# Antibody swaps against a carboxymuconolactone decarboxylase-like protein

The target is a carboxymuconolactone decarboxylase-like domain-containing protein from Alphaproteobacteria.

Target sequence: MVDADRAQKGRETFRSVIGRDLPERAPSPFTDAARDFVFAEVWSRPGLDRRSRLWITLSCVAAAGAPTAIRTYLHAALDSGEVTMEELREFVLQFAVFQGFPKAAEIEQALHAVAAERG

Starting Fv, with heavy (HC) and light (LC) chains each numbered sequentially: VH: QVQLQQSGAELVKPGASVKLSCKASGYTYTNKYYHWVKQRPGQGLEWIGEIRTQKGKINYNQIFEGKATLTVDKSSTTAYLQLSSLTSEDSAVYYCARDFRALRAFNYWGQGTSVTVSS VL: DIVMTQSPSSLTVTAGEKVTMTCKSSQSLLKKYRNANFLTWYQQIPGQPPKLLIYWADIRESGVPDRFTGSGSGTDFTLTISSVQAEDLAVYYCQNGYSSPYTFGVGTKLELK

Predicted complex (target, then binder):
């Protein structure tokens, strides 16, 4: 696979996972890795389906407490057609059991905000 | 790149049924929704409905309920449109399309299948 | 259902002229969480399937010439072709991407003198 093909695959996969076009910005090792490896390779691998990868990613960003990533992937999951709001409510409860209720309360509030934004 | 190959032209009698197919190739791991669109000769586009390839979730335009039935073959990445109780009003070109789900924009279209209902 | 109203129904222009056509929706197509209007423009050359030109009202799809510009917000949208070429002779459709049914306008036909 040539570099141009990998970059294009990364942009297409980012669009399908995140639900918007990859922003144009100055190249950096971080942004290159996100486009050319995270999205072009990891999200595209056949060993786990998109839905499974979304659940893993949601769990990781929630545990990290990264508010921008949490909201981004809550919207992305809903936009994908792979995950429902009802399932995300179950996710918050499951998360609370293994990560604690105080941290899960933050995720519950983020989910409420996402639902309100989406109407 | 995704390509959508539709089944061939159909000449059918009033009152009969017909089943059209749409097979995706070049598909990666993106959105799994198929859309169907009707275009009568010299006229505009009408959205018939959408179907998700996994779990078969379906949304119809209500004007096609009872007329159109959407199904998918999970193993072959093929979607189907069945039209029942055919009349001359069903004579049209039928397109299948795929979207980027988050964009709700149809970026991949099949070549169209002509259905002609004549006595 | 969201009704999409396009005008004019047809345009006849000279090559190189600027063309503007409009699309109005019966309700706002703005989704605040994306800050995006879910309005799509398609080009259909006779005998061919529709082709995606513009999504989210003003974002050109890859490979679409920069002479095509989408604009507008809420309920009022415009497609502009800055300098019409012979290959632009087609019918142009807008589509509601906000909610199902994902309805289309009736189209604007572009003809060259």
């Amino acid at each position: 696979m040539v570099d141009a093909d990998r970059a294009q695959k990364g942009r297409e996969t980012f669009r399908s996972v995140i639900g918007r076009d990859l922003p144009e910005r100055a190249p950096s090792p971080f942004t290159d890795a996100a486009r050319d490896f995270v999205f072009a390779e990891v999200w595209s691998r056949p060993g786990l389906d998109r839905r499974s990868r979304l659940w893993i990613t949601l769990s990781c960003v929630a545990a990290a407490g990264a508010p921008t990533a949490i909201r981004t992937y809550l919207h992305a999951a809903l936009d994908s057609g792979e995950v429902t709001m009802e399932e995300l409510r179950e996710f918050v409860l499951q998360f609370a059991v293994f990560q604690g209720f105080p941290k899960a309360a933050e995720i519950e509030q983020a989910l409420h905000a996402v639902a309100a934004e989406r109407g | 790149q995704v390509q959508l190959q539709q089944s061939g032209a159909e000449l059918v009698k009033p009152g009969a049924s017909v089943k059209l197919s749409c097979k995706a190739s070049g598909y990666t791991y993106t959105n799994k929704y198929y859309h169907w669109v009707k275009q009568r000769p010299g006229q505009g586009l009408e959205w018939i409905g959408e179907i998700r390839t996994q779990k078969g979730k379906i949304n119809y335009n209500q004007i096609f309920e009872g007329k159109a039935t959407l199904t998918v073959d999970k193993s072959s990445t093929t979607a189907y449109l069945q039209l029942s109780s055919l009349t001359s009003e069903d004579s049209a070109v039928y397109y299948c399309a795929r979207d980027f789900r988050a964009l709700r924009a149809f970026n991949y279209w099949g070549q169209g299948t002509s259905v002609t209902v004549s006595s | 259902d969201i009704v999409m109203t396009q005008s004019p129904s047809s345009l006849t222009v000279t090559a190189g002229e600027k063309v503007t056509m409009t699309c109005k929706s019966s309700q706002s197509l703005l989704k605040k969480y994306r800050n995006a209007n879910f309005l799509t423009w398609y080009q259909q050359i006779p005998g061919q399937p529709p082709k995606l030109l513009i999504y989210w009202a003003d974002i050109r799809e890859s490979g679409v010439p920069d002479r095509f510009t989408g604009s507008g917000s809420g309920t009022d949208f415009t497609l502009t072709i800055s300098s019409v070429q012979a290959e632009d002779l087609a019918v142009y459709y807008c589509q509601n991407g906000y909610s199902s049914p994902y309805t289309f306008g009736v189209g604007t036909k572009l003809e060259l003198k």

All structures and outcomes here come from computation, not from measured binding.

## 1. HC Y29T, R101V, L103N and LC Y55R

HC Tyr29, Arg101 and Leu103 rest against target Pro46, Ser80 and Arg15, respectively. LC Tyr55 touches target Arg15 and hydrogen-bonds to Asp21. What follows when all four change?

The variant ranks lower, so the starting sequence remains the working design. No reliable binding arrangement emerges, and no single swap can be blamed.

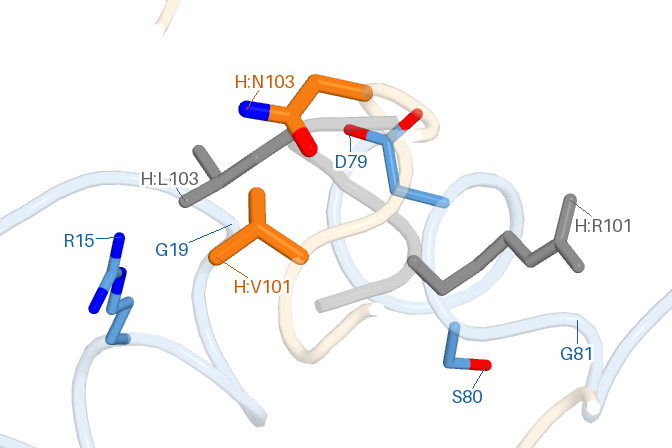
HC R101V and L103N overlaid on the earlier pose near target Arg15 and Ser80, with old side chains gray, new ones orange and target residues blue. Each close-up shows one of several predicted models, with close polar atoms joined by dashes; the discussion ignores those that don't recur across predictions.

## 2. HC R52F

HC Arg52 forms a salt bridge with target Glu82 and a hydrogen bond to the Gly81 backbone. How does phenylalanine compare?

It is predicted to weaken binding and is dropped. Its placement is uncertain, but phenylalanine can make neither polar contact, and its ring may suit this spot poorly.

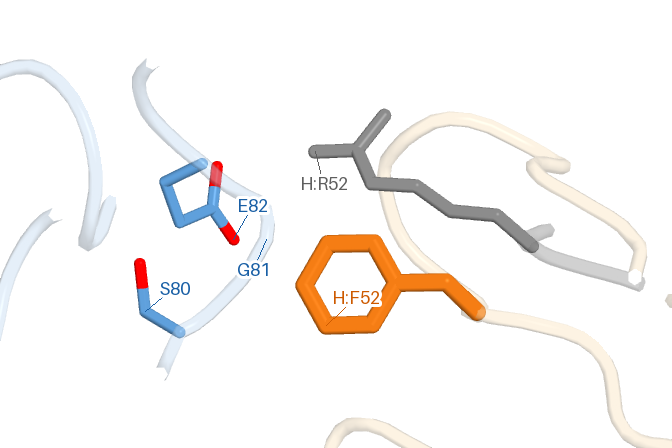
HC R52F beside target Ser80, Gly81 and Glu82.

## 3. HC F100V

HC Phe100, in CDR-H3, lies against target Arg15 and Ser16. What does valine do here?

It brings a large predicted gain and enters the working design. Val100 touches only Ser16, while HC Ala102 moves from target Gly19 to Ser16 and LC Trp56 reaches target Arg15. LC Arg34 loses a hydrogen bond to target Ile18, but settles against Asp79, clear of the like-charged Arg20. A smaller side chain probably lets the neighboring loops seat better.

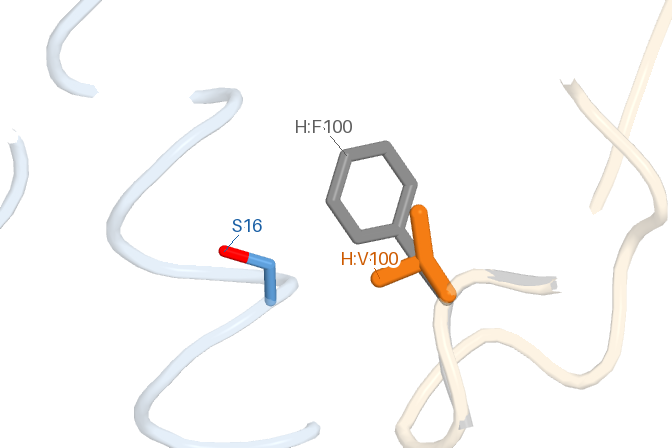
HC F100V at target Ser16, with the old binder overlaid on the new pose.

## 4. HC Y29S and Y33S

HC Tyr29 now leans on target Arg50, and HC Tyr33 grazes target Gly81. What if both become serine?

This variant is expected to be a much weaker binder and is set aside. The complex cannot be modelled confidently; removing both rings may leave CDR-H1 with too little support.

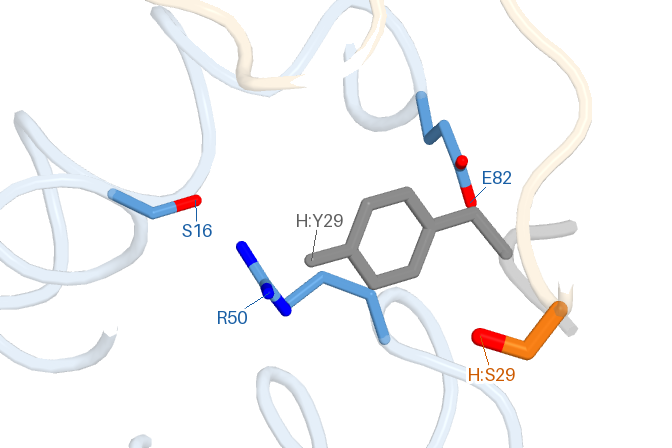
HC Y29S with target Ser16, Arg50 and Glu82.

## 5. HC L103V

HC Leu103 sits against target Arg15. How does the shorter valine fare?

It ranks far lower, so leucine stays. Val103 only brushes Arg15, and HC Val100 and Ala102 both lose target Ser16. A new salt bridge from HC Lys32 to target Glu82 does not compensate. Leucine's reach seems to hold CDR-H3 in place on this helix.

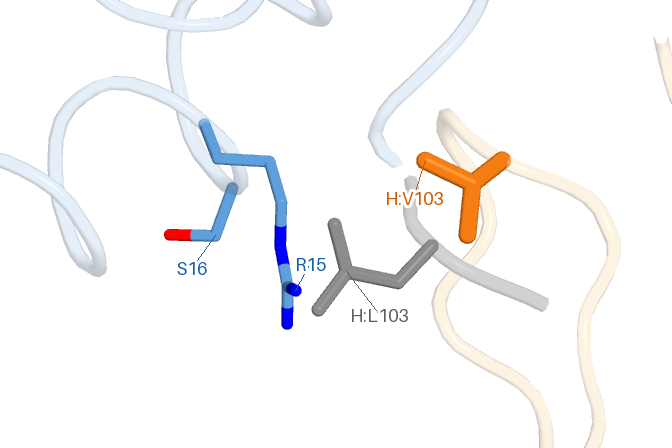
HC L103V beside target Arg15 and Ser16.

## 6. HC A102D

HC Ala102 touches target Ser16. What happens with aspartate?

The result is a large predicted loss, with no dependable pose, and alanine is kept. Aspartate may be too big for the space, or be repelled by nearby target Asp79.

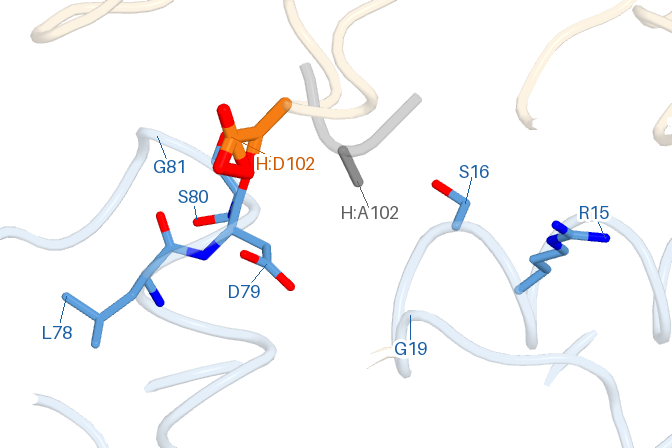
HC A102D among target Ser16, Gly19, Asp79 and Ser80.

## 7. HC T30S, N31Q, Y33R and LC Y55W

HC Thr30 contacts target Asp49, the HC Asn31 backbone bonds to target Glu82, and HC Tyr33 skims target Gly81. LC Tyr55 touches and hydrogen-bonds to target Arg15. What do these swaps do together?

They are predicted to diminish binding sharply, and none is kept. Without a trustworthy structure, the contacts cannot explain why.

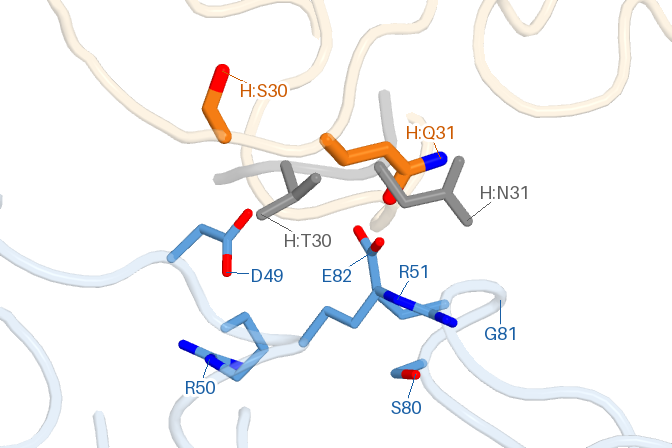
HC T30S and N31Q near target Asp49, Arg50, Gly81 and Glu82.

## 8. HC T30R, A102Q and LC R34D, W56Q

HC Thr30 and Ala102 meet target Asp49 and Ser16, respectively. LC Arg34 bonds to the target's Gly19 backbone and pairs with Asp79, while LC Trp56 covers target Arg15, Gly19 and Arg20. Where does this variant rank?

It ranks far lower, leaving the working design unchanged. Its pose is unresolved. Facing target Asp79 with another negative charge is one plausible cause among four swaps.

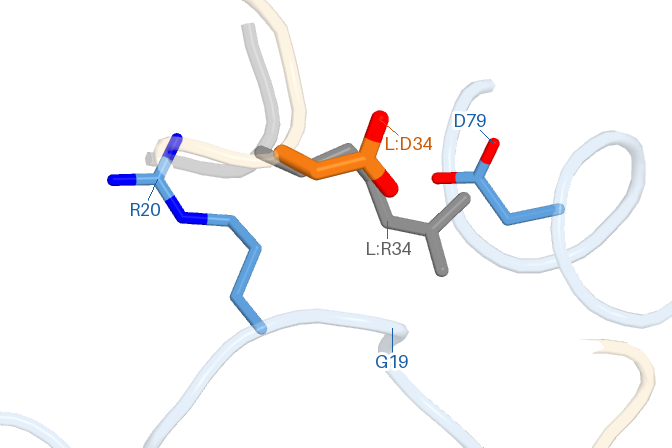
LC R34D overlaid on the earlier pose near target Gly19, Arg20 and Asp79.

## 9. LC W56Y

LC Trp56 spans target Arg15, Gly19 and Arg20. What comes of exchanging one aromatic ring for another?

Tyrosine is predicted to weaken binding greatly, so tryptophan remains. No clear binding mode appears. The broader indole may be needed to cover this stretch where helix gives way to loop.

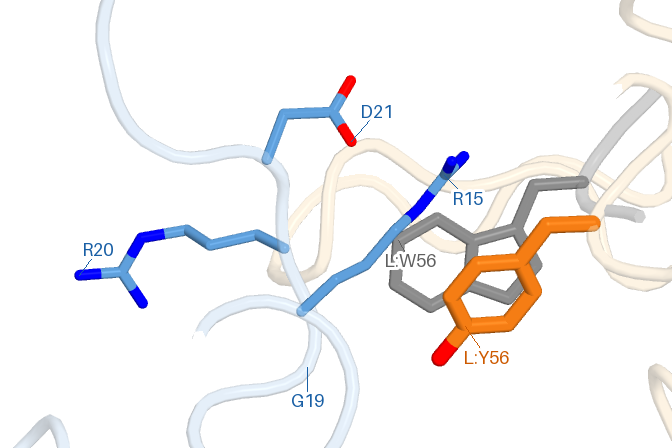
LC W56Y beside target Arg15, Gly19, Arg20 and Asp21.

## 10. HC R52L and LC I59H

HC Arg52 now only grazes target Gly81 and Thr84, and LC Ile59 rests on target Arg15. How do leucine and histidine compare?

A large predicted loss rules the pair out. The new contacts are uncertain, and either a nonpolar residue at HC 52 or poorer packing on target Arg15 could be responsible.

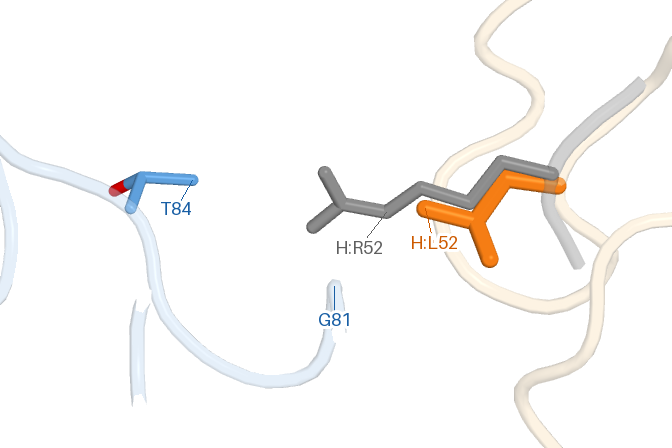
HC R52L overlaid on the earlier pose near target Gly81 and Thr84.

## 11. HC Y33F and Q54R

HC Tyr33 makes glancing contact with target Gly81, as HC Gln54 does with target Arg51 and Glu82. What do phenylalanine and arginine change?

Together they are predicted to boost binding, and both join the working design. Phe33 settles onto Gly81. Arg54 lies along target Arg51, despite their like charges, and forms a salt bridge with target Glu87. HC Tyr29 also gains a backbone hydrogen bond with target Arg50. Closer packing, the added charge pair or both may account for the gain.

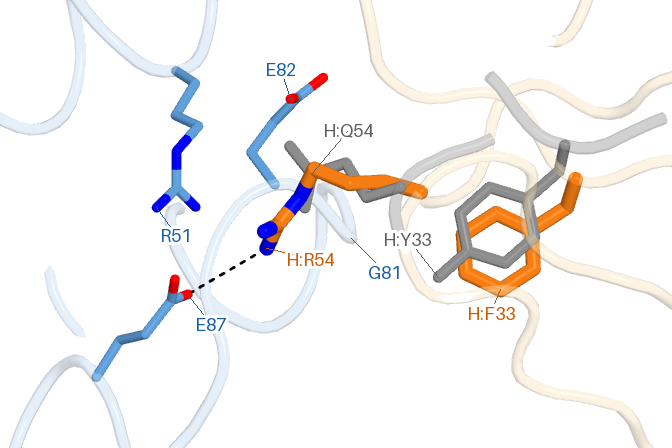
HC Q54R and Y33F with target Arg51, Gly81, Glu82 and Glu87.

## 12. HC Y29W and LC Y33D, Y55L, I59L

HC Tyr29 contacts target Asp49 and Arg50. LC Tyr33 lies on target His75 and Arg118 and hydrogen-bonds to Asp79 and Arg118, while LC Tyr55 and Ile59 meet target Arg15. What is the effect of replacing them all?

The variant is expected to be a far weaker binder and is discarded. It cannot be placed reliably. Putting aspartate near target Asp79 could contribute, though that swap is not isolated.

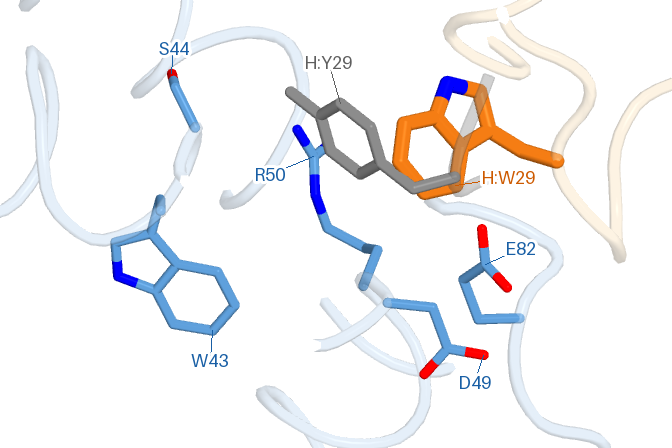
HC Y29W overlaid on the earlier pose near target Trp43, Asp49 and Arg50.

## 13. HC N31T, R52N, V100D and LC E61A

HC Asn31 and Arg52 hydrogen-bond to the target's Gly81 backbone, and Asn31's own backbone bonds to target Glu82. HC Val100 touches target Ser16, while LC Glu61 has no lasting contact. How does this combination fare?

It ranks higher and becomes the working design. Thr31 keeps the backbone bond to Glu82 and adds one from its side chain, and Asp100 hydrogen-bonds to Ser16. Neither Asn52 nor Ala61 steadily touches the target. The new polar contacts may outweigh those lost at Gly81, but the credit belongs to the set.

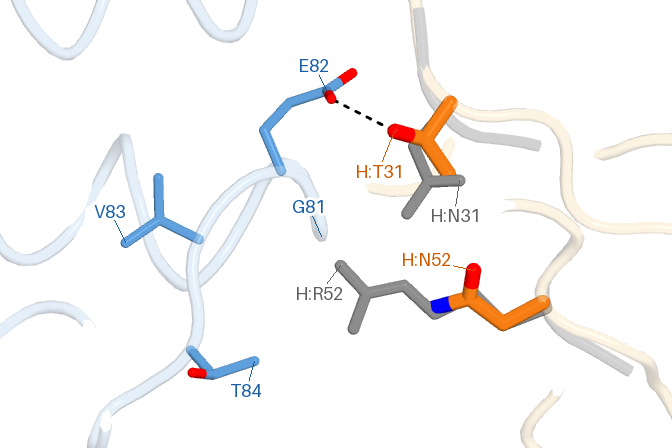
HC N31T and R52N near target Gly81, Glu82 and Thr84.

## 14. LC R34Q and Y55W

LC Arg34 links the target's Gly19 backbone and Asp79, and LC Tyr55 hydrogen-bonds to target Arg15. What happens with glutamine and tryptophan?

The pair is predicted to diminish binding greatly and is not adopted. Gln34 touches target Arg20 and offers Asp79 a hydrogen bond in place of a salt bridge. Trp55 meets Arg15 without bonding to it. Hydrogen bonds also vanish from HC Asp100 to target Ser16 and from LC Tyr33 to target Asp79, suggesting that the wider polar network depends on one or both original residues.

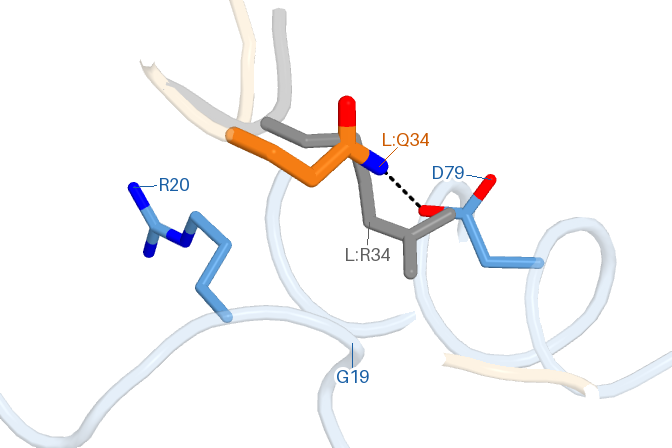
LC R34Q beside target Gly19, Arg20 and Asp79.

## 15. HC Y29N, Y34F, T53S and LC S99K

HC Tyr29 rests on target Pro46 and shares a backbone hydrogen bond with Arg50. HC Tyr34, HC Thr53 and LC Ser99 make no consistent target contact. What do these swaps yield?

They give a predicted gain and are carried forward. Asn29 keeps the backbone bond, lies against target Asp49 and Arg50, and hydrogen-bonds to the target's Trp43 backbone, while HC Arg54 loses its salt bridge with target Glu87. Asn29 is the likeliest contributor because the other new residues still lack steady contacts, though they could act indirectly.

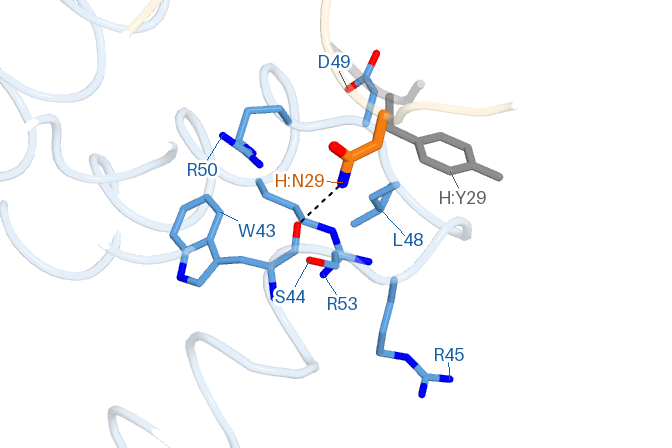
HC Y29N among target Trp43, Asp49, Arg50 and Arg53.

## What this target wants from a binder

Variant 15 is the best overall, ranking far higher than the start, with a confidently predicted interface.

Final sequence: VH: QVQLQQSGAELVKPGASVKLSCKASGYTNTTKFFHWVKQRPGQGLEWIGEINSRKGKINYNQIFEGKATLTVDKSSTTAYLQLSSLTSEDSAVYYCARDDRALRAFNYWGQGTSVTVSS VL: DIVMTQSPSSLTVTAGEKVTMTCKSSQSLLKKYRNANFLTWYQQIPGQPPKLLIYWADIRASGVPDRFTGSGSGTDFTLTISSVQAEDLAVYYCQNGYKSPYTFGVGTKLELK

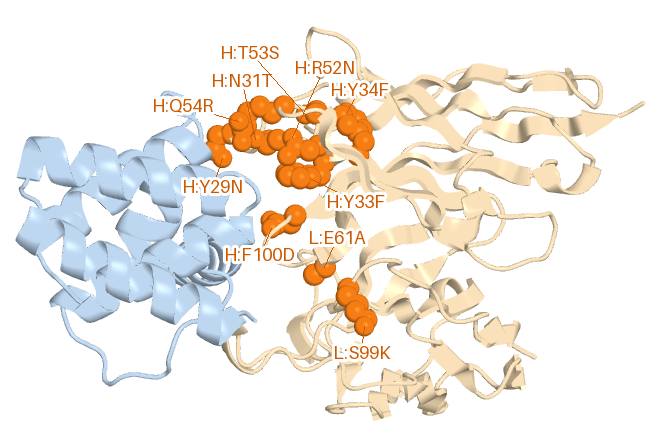
The final complex, with the target pale blue, the binder pale orange and side chains that differ from the start as orange spheres.

Around target Arg15 and Ser16, the predictions favor a compact valine or aspartate at HC 100, a small alanine at HC 102, leucine's reach at HC 103 and a broad tryptophan at LC 56. Single swaps give these positions the firmest evidence. LC Tyr55 and Ile59 complete the modelled packing around Arg15.

At target Asp79, they favor the positive charge of LC Arg34 and the hydroxyl of LC Tyr33. Along the target's Trp43 to Arg51 and Gly81 to Glu87 stretches, they favor short hydrogen-bonding residues at HC 29 and 31, phenylalanine at HC 33 and arginine at HC 54. These preferences come from grouped swaps and are less certain.

The predictions argue against a bulky ring at HC 100, acidic residues facing target Asp79, and trimming HC Leu103 or LC Trp56. Nonpolar residues at HC 52 also appear unfavorable, whereas asparagine is tolerated there alongside other swaps.